# Side-chain substitutions in a minibinder against a Halomonas cytochrome c5 family protein

The chemical problem at this site is how to grip a surface with few large side chains and no charged ones. The target, a cytochrome c5 family protein from Halomonas, presents a helical stretch bearing alanine, methionine, threonine, cysteine and amide residues, bordered by loops rich in glycine, alanine and proline. A binder must work mainly with small nonpolar groups and exposed backbone.

Target sequence: MKTLSAALVAATAALAFSVTAQAEPDGEAIYNQACMACHMTGAAGAPIKGDAEAWEPRLEKGIEILYTHSIEGFNAMPPKGGNLSLSDEEVKASVDFMVSAVE

Starting binder sequence: SYREMYRLFEEMVRWAEENPDASDEERERQRQELLAQVDALDLSEEERQLMRAFVNLLTSAGFPPEARRAFARDIRRLFRRMINQ

Predicted starting complex, target first:
């Protein structure tokens, strides 16, 4: 009855919670790693993060189009900011982070 | 300094130009080497984050040559402006 049974149950519960806790990507971290090179500098015609005037025509197209262009590439913007290992959800989180800077 | 950042940026661009068909392993090895060089520079936190973002982009497999050339052209212009202040 001592500690072995309690430790096994606690370990199992922790693993289950750890799996569910990782559902939401960190959009700011992804922006810093994959998007900042262009969206902080304006390079290659990228709208600078926080520049509402530059973002307005992109926002008028709607968020679903912004997701699609970021995932598939658009003009000079490479698919997924050039990091093809990102999931679609990770890319969407980075778009949400950038959009939040101008709304 | 901006001159040291510019010199390292040009090294990143040159590597990308010379290694268009690099494997994922070669890209990761180069990424780590360049990140170590960025960390060796005496940079502010913002400058370090930006330089690390350049490393990530220029070593990635998903950055096509035409986009890379436009990017590099604009970043060179930015560096020249910062150095000439």
């Amino acid at each position: 009855m001592k500690t072995l049974s309690a430790a096994l149950v606690a370990a199992t519960a922790a693993l289950a919670f750890s799996v569910t806790a990782q559902a939401e990507p960190d959009g700011e971290a992804i922006y810093n790693q994959a998007c900042m090179a262009c969206h902080m500098t304006g390079a290659a015609g990228a709208p600078i993060k926080g520049d509402a005037e530059a973002w307005e025509p992109r926002l008028e197209k709607g968020i679903e189009i912004l997701y699609t262009h970021s995932i598939e590439g658009f003009n000079a913007m490479p698919p997924k900011g050039g990091n093809l290992s990102l999931s679609d959800e990770e890319v969407k989180a980075s778009v949400d982070f950038m959009v939040s800077a101008v709304e | 300094s901006y001159r040291e950042m510019y010199r390292l940026f040009e090294e990143m661009v040159r590597w990308a130009e010379e290694n268009p068909d690099a494997s994922d392993e070669e890209r990761e090895r180069q990424r780590q080497e360049l990140l170590a060089q960025v960390d060796a520079l005496d940079l502010s936190e913002e400058e370090r984050q930006l330089m690390r973002a350049f490393v990530n982009l220029l070593t990635s497999a998903g950055f096509p040559p035409e986009a890379r050339r436009a990017f590099a052209r604009d970043i060179r212009r930015l560096f020249r402006r910062m150095i000439n202040q």

The starting minibinder meets this surface with helix 3, helix 4 and the loop between them. Each design is compared with the parent sequence, meaning the best binder up to that point. Every structure and outcome described here is a computational prediction, not a measurement.

## Design 1: F54D

Introduced into helix 3, F54D is a large setback for predicted binding. Phe54 lies against the target's Ala37 and Thr41, whereas Asp54 only grazes Ala37. A new contact between binder Pro64 and target Pro78 does not compensate. The likely cost is the replacement of a broad nonpolar ring with a short carboxylate that is hard to desolvate.

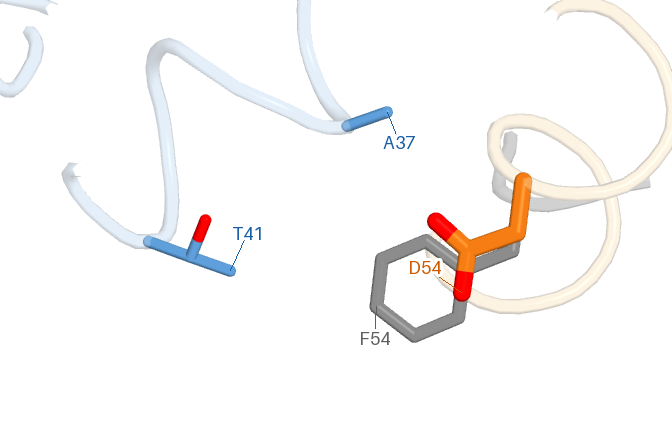
F54D near target Ala37 and Thr41, with the old side chain in gray, the new one in orange and target residues in blue. Dashes in these pictures mark polar contacts in a single prediction; the text counts only contacts that most of the models share.

## Design 2: N56M

On this prediction, N56M would make binding weaker. Asn56, in helix 3, forms a hydrogen bond with the backbone of target Gln33. Methionine rests against the same residue but lacks the amide needed for that bond. Although binder Ala67 gains contact with target Ala76, the polar interaction appears to be worth more than the added packing.

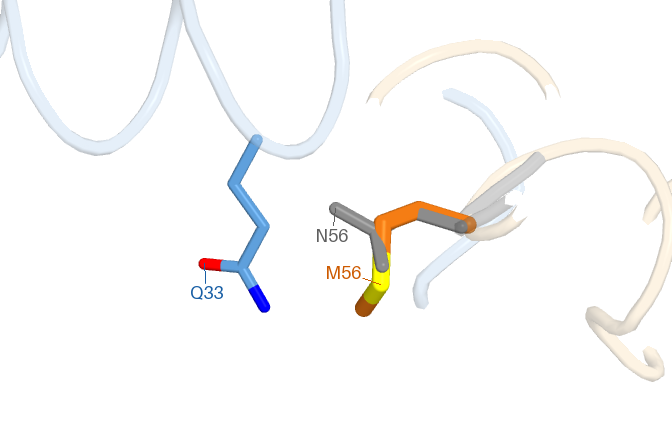
N56M beside target Gln33.

## Design 3: L57Q

The modelled effect of L57Q is reduced target engagement. Leu57, in helix 3, covers target Ala37. Glutamine keeps that contact and adds a hydrogen bond to the backbone of target Gly81, while binder Pro64 reaches target Pro78. The contacts alone do not explain the decline, but the new bond may not repay the cost of burying an amide against a methyl group.

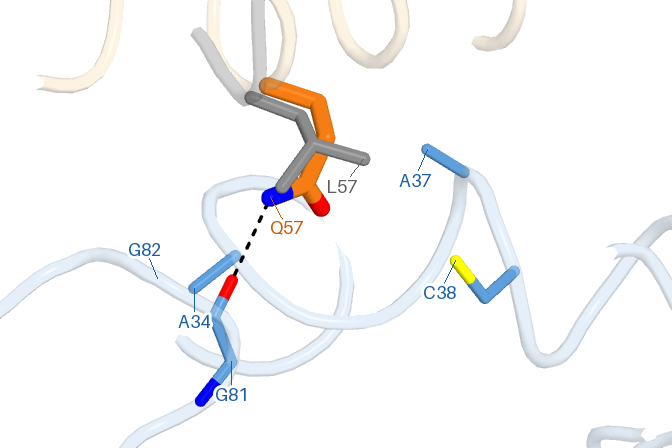
L57Q among target Ala34, Ala37, Cys38, Gly81 and Gly82.

## Design 4: L50Y

With the parent sequence as the baseline, L50Y sharply lowers predicted affinity. Leu50 sits in helix 3 against target Thr41. The tyrosine variant yields no reliable bound arrangement, so its contacts cannot be assigned. A rigid phenol ring may be too large for the space that leucine occupies.

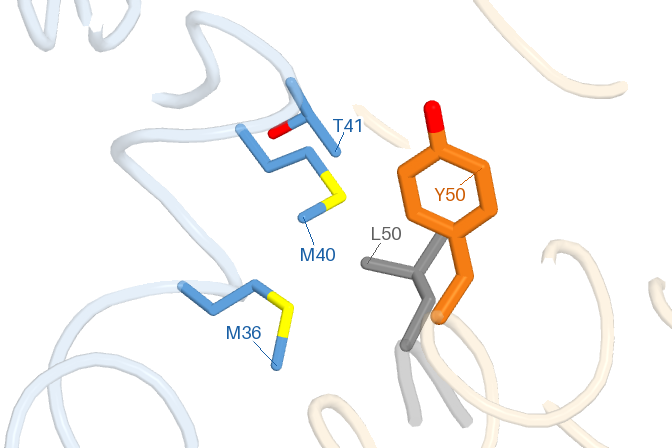
L50Y near target Met36, Met40 and Thr41.

## Design 5: D74Q

If the binder acquires D74Q, the complex is expected to be much less stable. Asp74, in helix 4, touches target Ala43 and hydrogen bonds to the backbone of target Ala44. With glutamine, the binder cannot be placed on the target with confidence. The substitution both removes a charge and lengthens the side chain, and either change could disturb the backbone bond.

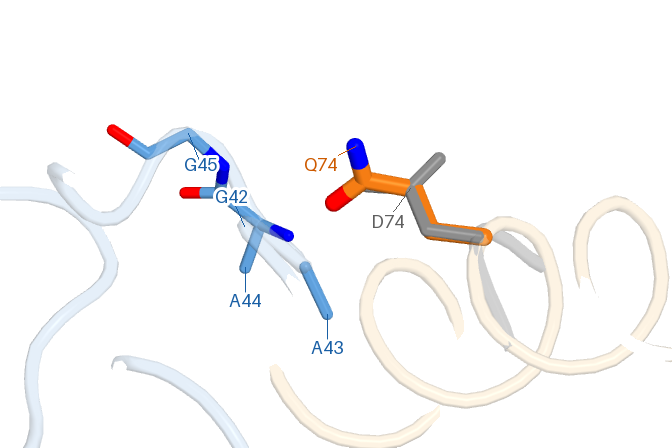
D74Q, with the variant laid onto the earlier design's pose, beside target Gly42, Ala43, Ala44 and Gly45.

## Design 6: L78F

L78F is a major setback for computed binding. Leu78, in helix 4, packs against target Thr41, but phenylalanine makes no consistent contact with the target. The hydrogen bond from binder Asn56 to target Gln33 also disappears. That distant loss suggests that the ring shifts the way the binder sits.

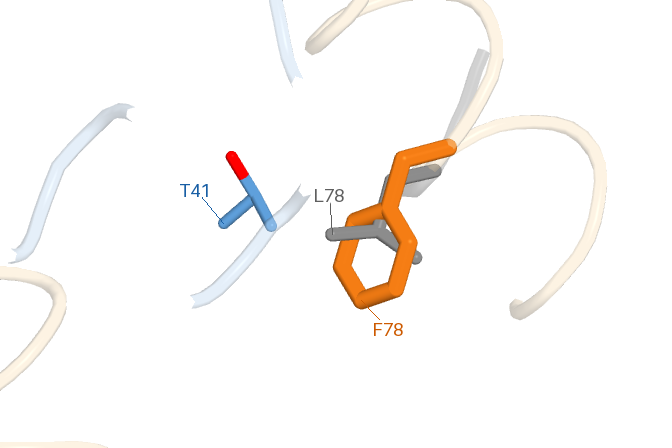
L78F near target Thr41.

## Design 7: L78Y

L78Y is predicted to make binding far weaker. Like phenylalanine, tyrosine gives up the contact of Leu78 with target Thr41 and finds no lasting replacement. Both rings fail with or without a hydroxyl, so aromatic size and shape are the probable difficulty.

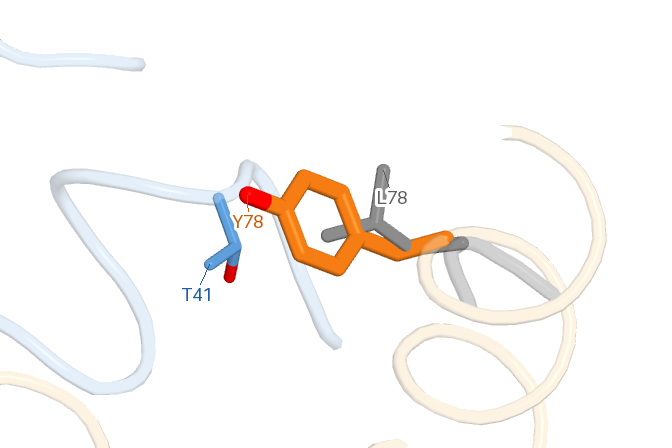
L78Y near target Thr41.

## Design 8: I75F

Modelled target engagement is greatly reduced by I75F. Ile75, in helix 4, lies against the target's Thr41 and Ala43, and the phenylalanine variant has no dependable binding mode. Both side chains are hydrophobic, which points to fit: a compact, branched group probably nests here where a ring cannot.

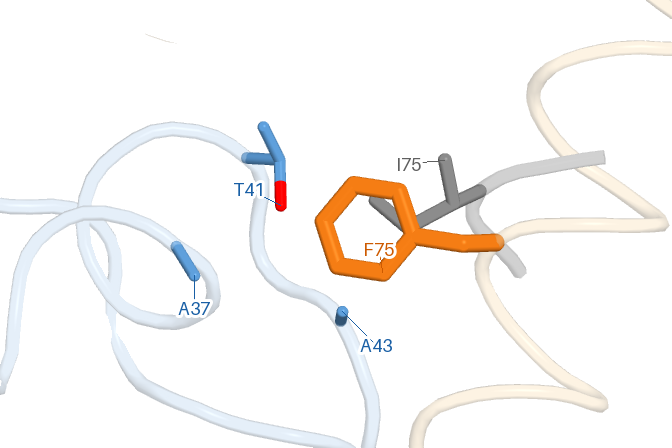
I75F near target Ala37, Thr41 and Ala43.

## Design 9: G62A

Relative to the parent sequence, G62A raises predicted affinity. Gly62, in the loop between helices 3 and 4, shares a backbone-to-backbone hydrogen bond with target Gly82. Alanine exchanges this for packing against the target's Gly82 and Leu84. Elsewhere, binder Leu50 gains contact with target Met36, and binder Ala67 with target Ala76. The added methyl group plausibly fills a small gap and may also restrict the loop. G62A is carried forward into the parent sequence.

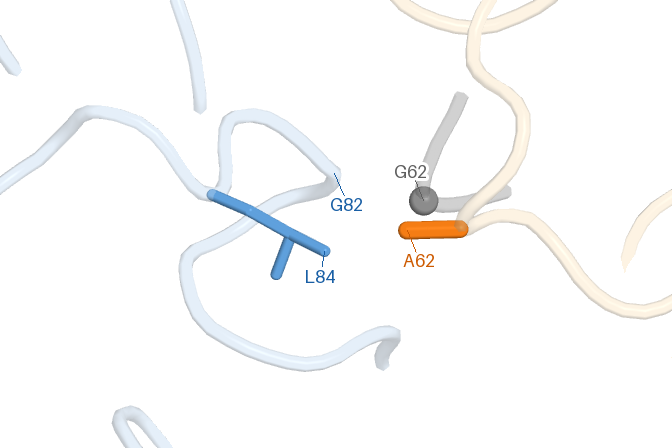
G62A beside target Gly82 and Leu84.

## Design 10: A70I

With A70I added, the complex is expected to be about as stable as before. Ala70, in helix 4, just brushes target Ala44, and isoleucine makes fuller contact with it. The extra packing brings no clear benefit, perhaps because it lies at the edge of the interface. The parent sequence keeps alanine.

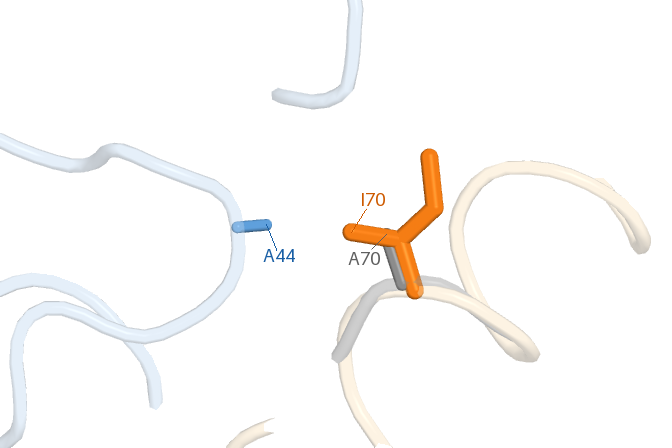
A70I beside target Ala44.

## Design 11: A67S

A67S is an essentially neutral change for predicted binding. Ala67, in helix 4, rests on target Ala76. Serine preserves this contact and adds a hydrogen bond to the backbone of the same residue. That bond may merely replace one with water, leaving little net gain. The substitution is not retained.

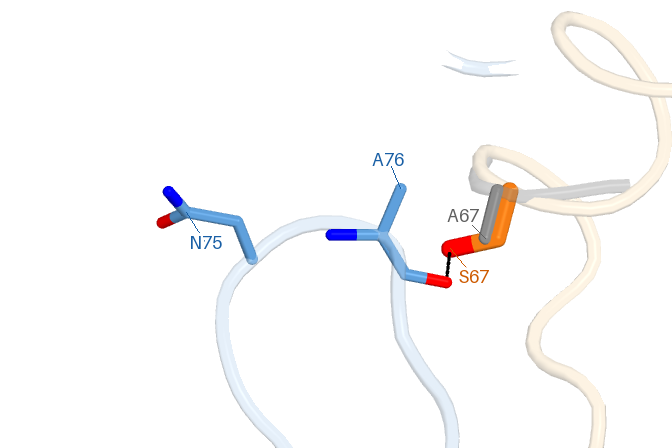
A67S near target Asn75 and Ala76.

## Design 12: D74E

On this prediction, D74E would make binding much weaker. No trustworthy complex emerges once glutamate replaces Asp74, which packs against target Ala43 and bonds to the backbone of target Ala44. Glutamate keeps the negative charge, yet fails as glutamine does. Their shared extra methylene suggests that the backbone bond depends on the short reach of aspartate.

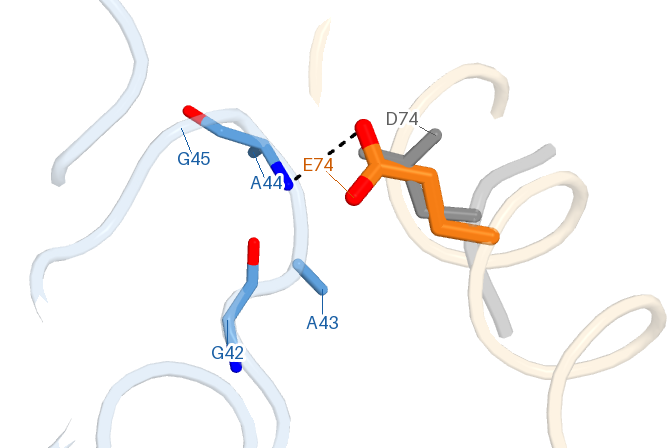
D74E beside target Gly42, Ala43, Ala44 and Gly45.

## Design 13: F71L

The computed effect of F71L is a steep drop in target engagement. Phe71, in helix 4, spans the target's Ala37, Cys38 and Ala43, whereas leucine only skims these residues and Ala44. In helix 3, Leu50 loses target Met36, Phe54 loses target Thr41, and Asn56 loses its hydrogen bond to target Gln33. The phenyl ring seems to fill a space on which the seating of both helices depends.

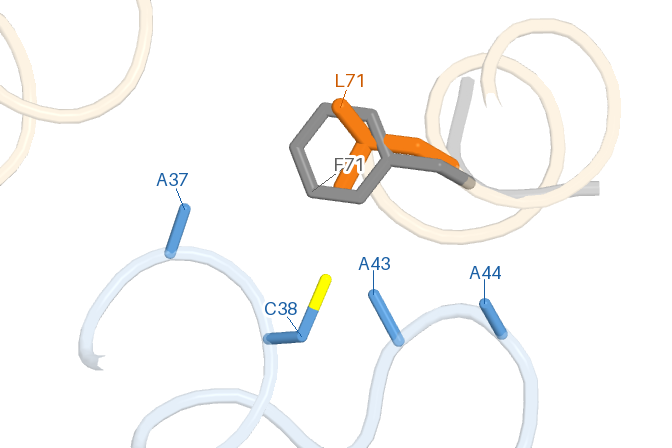
F71L among target Ala37, Cys38, Ala43 and Ala44.

## Design 14: A70D

Against the parent sequence, A70D keeps predicted affinity near baseline. Aspartate packs against target Ala44, which alanine scarcely reaches. Tolerance of a charge here, in contrast to binder position 54, suggests that the side chain remains partly in water. It is not carried forward.

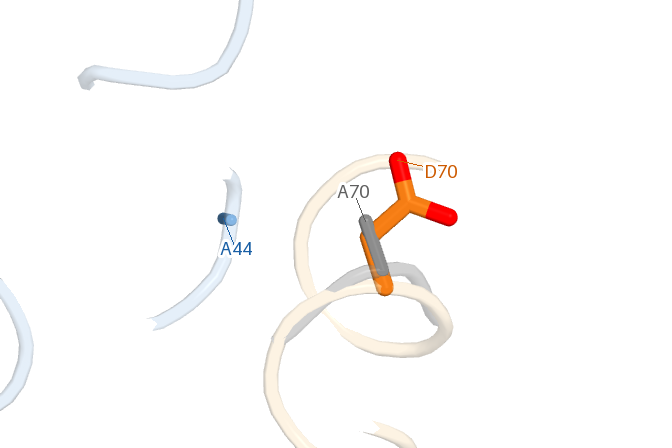
A70D beside target Ala44.

## Design 15: A70V

If the binder acquires A70V, the modelled complex is about as stable as before. Valine also turns the marginal contact with target Ala44 into a firmer one. Since isoleucine, aspartate and valine behave alike, this contact appears to contribute little, and Ala70 stays.

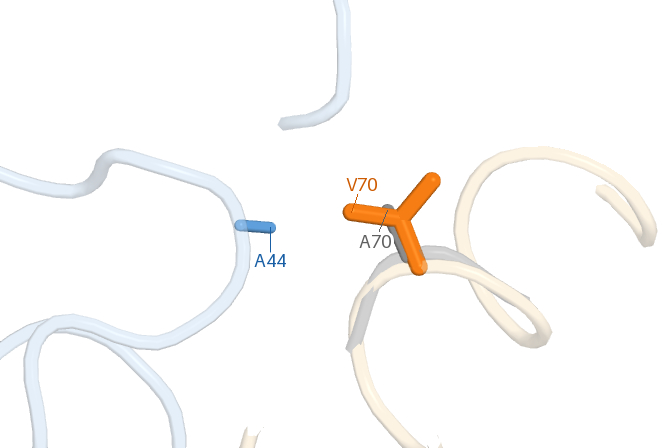
A70V beside target Ala44.

## Design 16: F71Y

F71Y is a severe setback for predicted binding. Tyrosine keeps the contacts of Phe71 with the target's Ala37, Cys38 and Ala43, and adds a hydrogen bond to the Ala37 backbone. However, binder Leu50 and Phe54 both lose contact with target Thr41. Accommodating the hydroxyl may displace helix 3. Taken with F71L, this implies a space closely matched to phenylalanine.

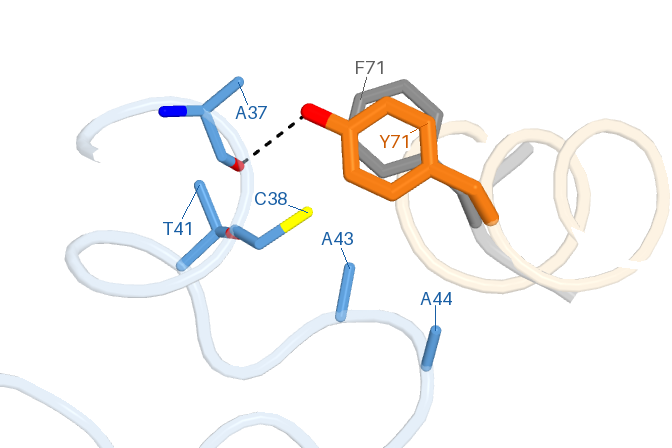
F71Y among target Ala37, Cys38, Thr41, Ala43 and Ala44.

## Design 17: Q49L

Q49L is predicted to make binding stronger. Gln49, in helix 3, lies against target Met36, and leucine has the same partner. The gain therefore probably reflects the character of the contact, since an aliphatic group suits the nonpolar methionine side chain better than an amide does. Q49L joins G62A in the parent sequence.

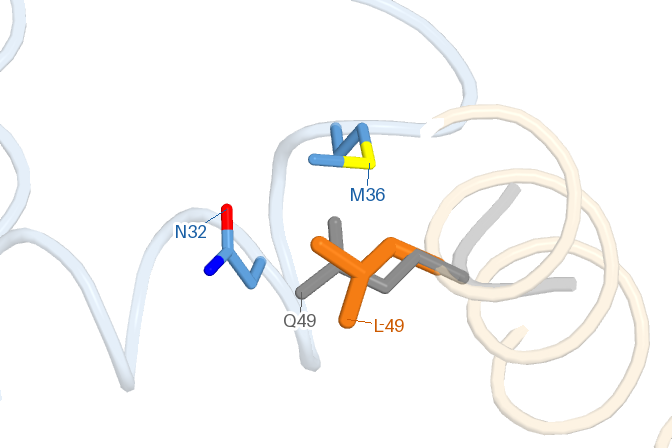
Q49L near target Asn32 and Met36.

## Design 18: F71L

In the G62A+Q49L background, F71L greatly reduces modelled target engagement. Leucine again trades the packing of Phe71 for glancing contacts with the target's Ala37, Cys38, Ala43 and Ala44. Binder Ala70 moves onto target Ala44, but binder Phe54, Leu57 and Ser60 lose their packing against target Thr41, Ala37 and Gly82, respectively. Leucine at position 49 evidently does not offset the missing ring.

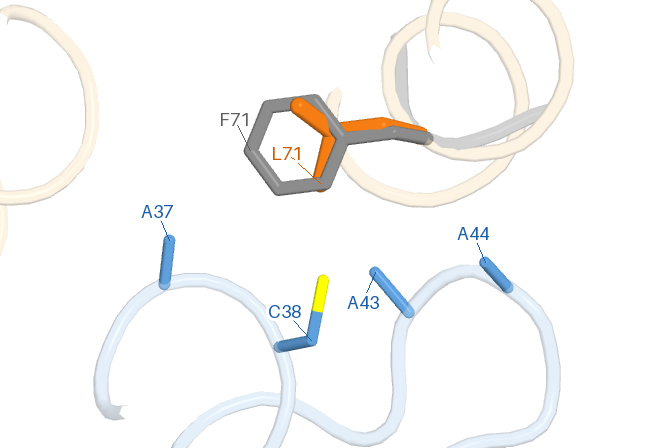
F71L among target Ala37, Cys38, Ala43 and Ala44.

## Design 19: E47Q

With the parent sequence as the baseline, E47Q leaves predicted affinity about the same. Neither glutamate nor glutamine at this helix 3 position makes persistent contact with the target, which probably explains why removing the charge matters little. The parent sequence keeps Glu47.

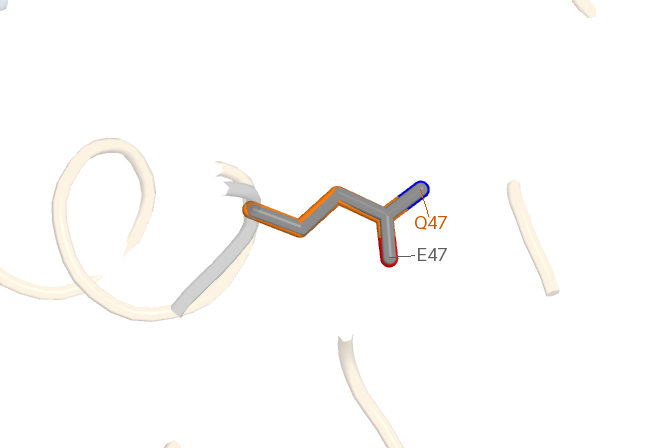
E47Q, with no target residue close enough to be drawn.

## Final design

The best design overall is Q49L+G62A. It has a confidently modelled interface and is predicted to bind far better than the starting minibinder.

Final binder sequence: SYREMYRLFEEMVRWAEENPDASDEERERQRQELLAQVDALDLSEEERLLMRAFVNLLTSAAFPPEARRAFARDIRRLFRRMINQ

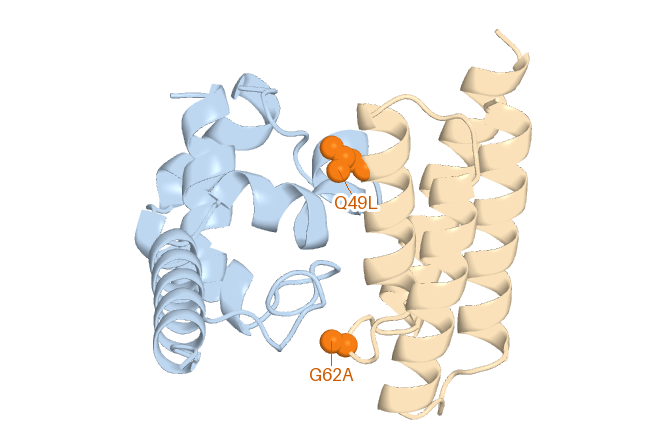
The whole final complex, with the target in pale blue, the binder in pale orange and the side chains that differ from the start as orange spheres.

## What the predictions favor at this site

The predictions favor a closely fitted nonpolar core over the target's Ala37, Cys38, Thr41 and Ala43. In the binder, this means phenylalanine at positions 54 and 71, leucine at 50, 57 and 78, and isoleucine at 75. They disfavor the aromatic rings tried at 50, 75 and 78, aspartate at 54, glutamine at 57, and both leucine and tyrosine at 71.

Around this core, they favor short polar side chains that bond to the target's backbone: binder Asn56 to Gln33 and binder Asp74 to Ala44. Methionine at 56 and longer side chains at 74 are best avoided. Binder Ser60 also bonds to the backbone of target Gly82, although its importance is untested. Additional hydrogen bonds from binder positions 57, 67 and 71 bring no predicted gain.

The predicted improvements come from modest nonpolar changes: leucine at binder position 49 against target Met36, and alanine at binder position 62 against target Gly82 and Leu84. Binder positions 47, 67 and 70 tolerate the substitutions tried and appear to offer some freedom, provided the fit of the core is preserved.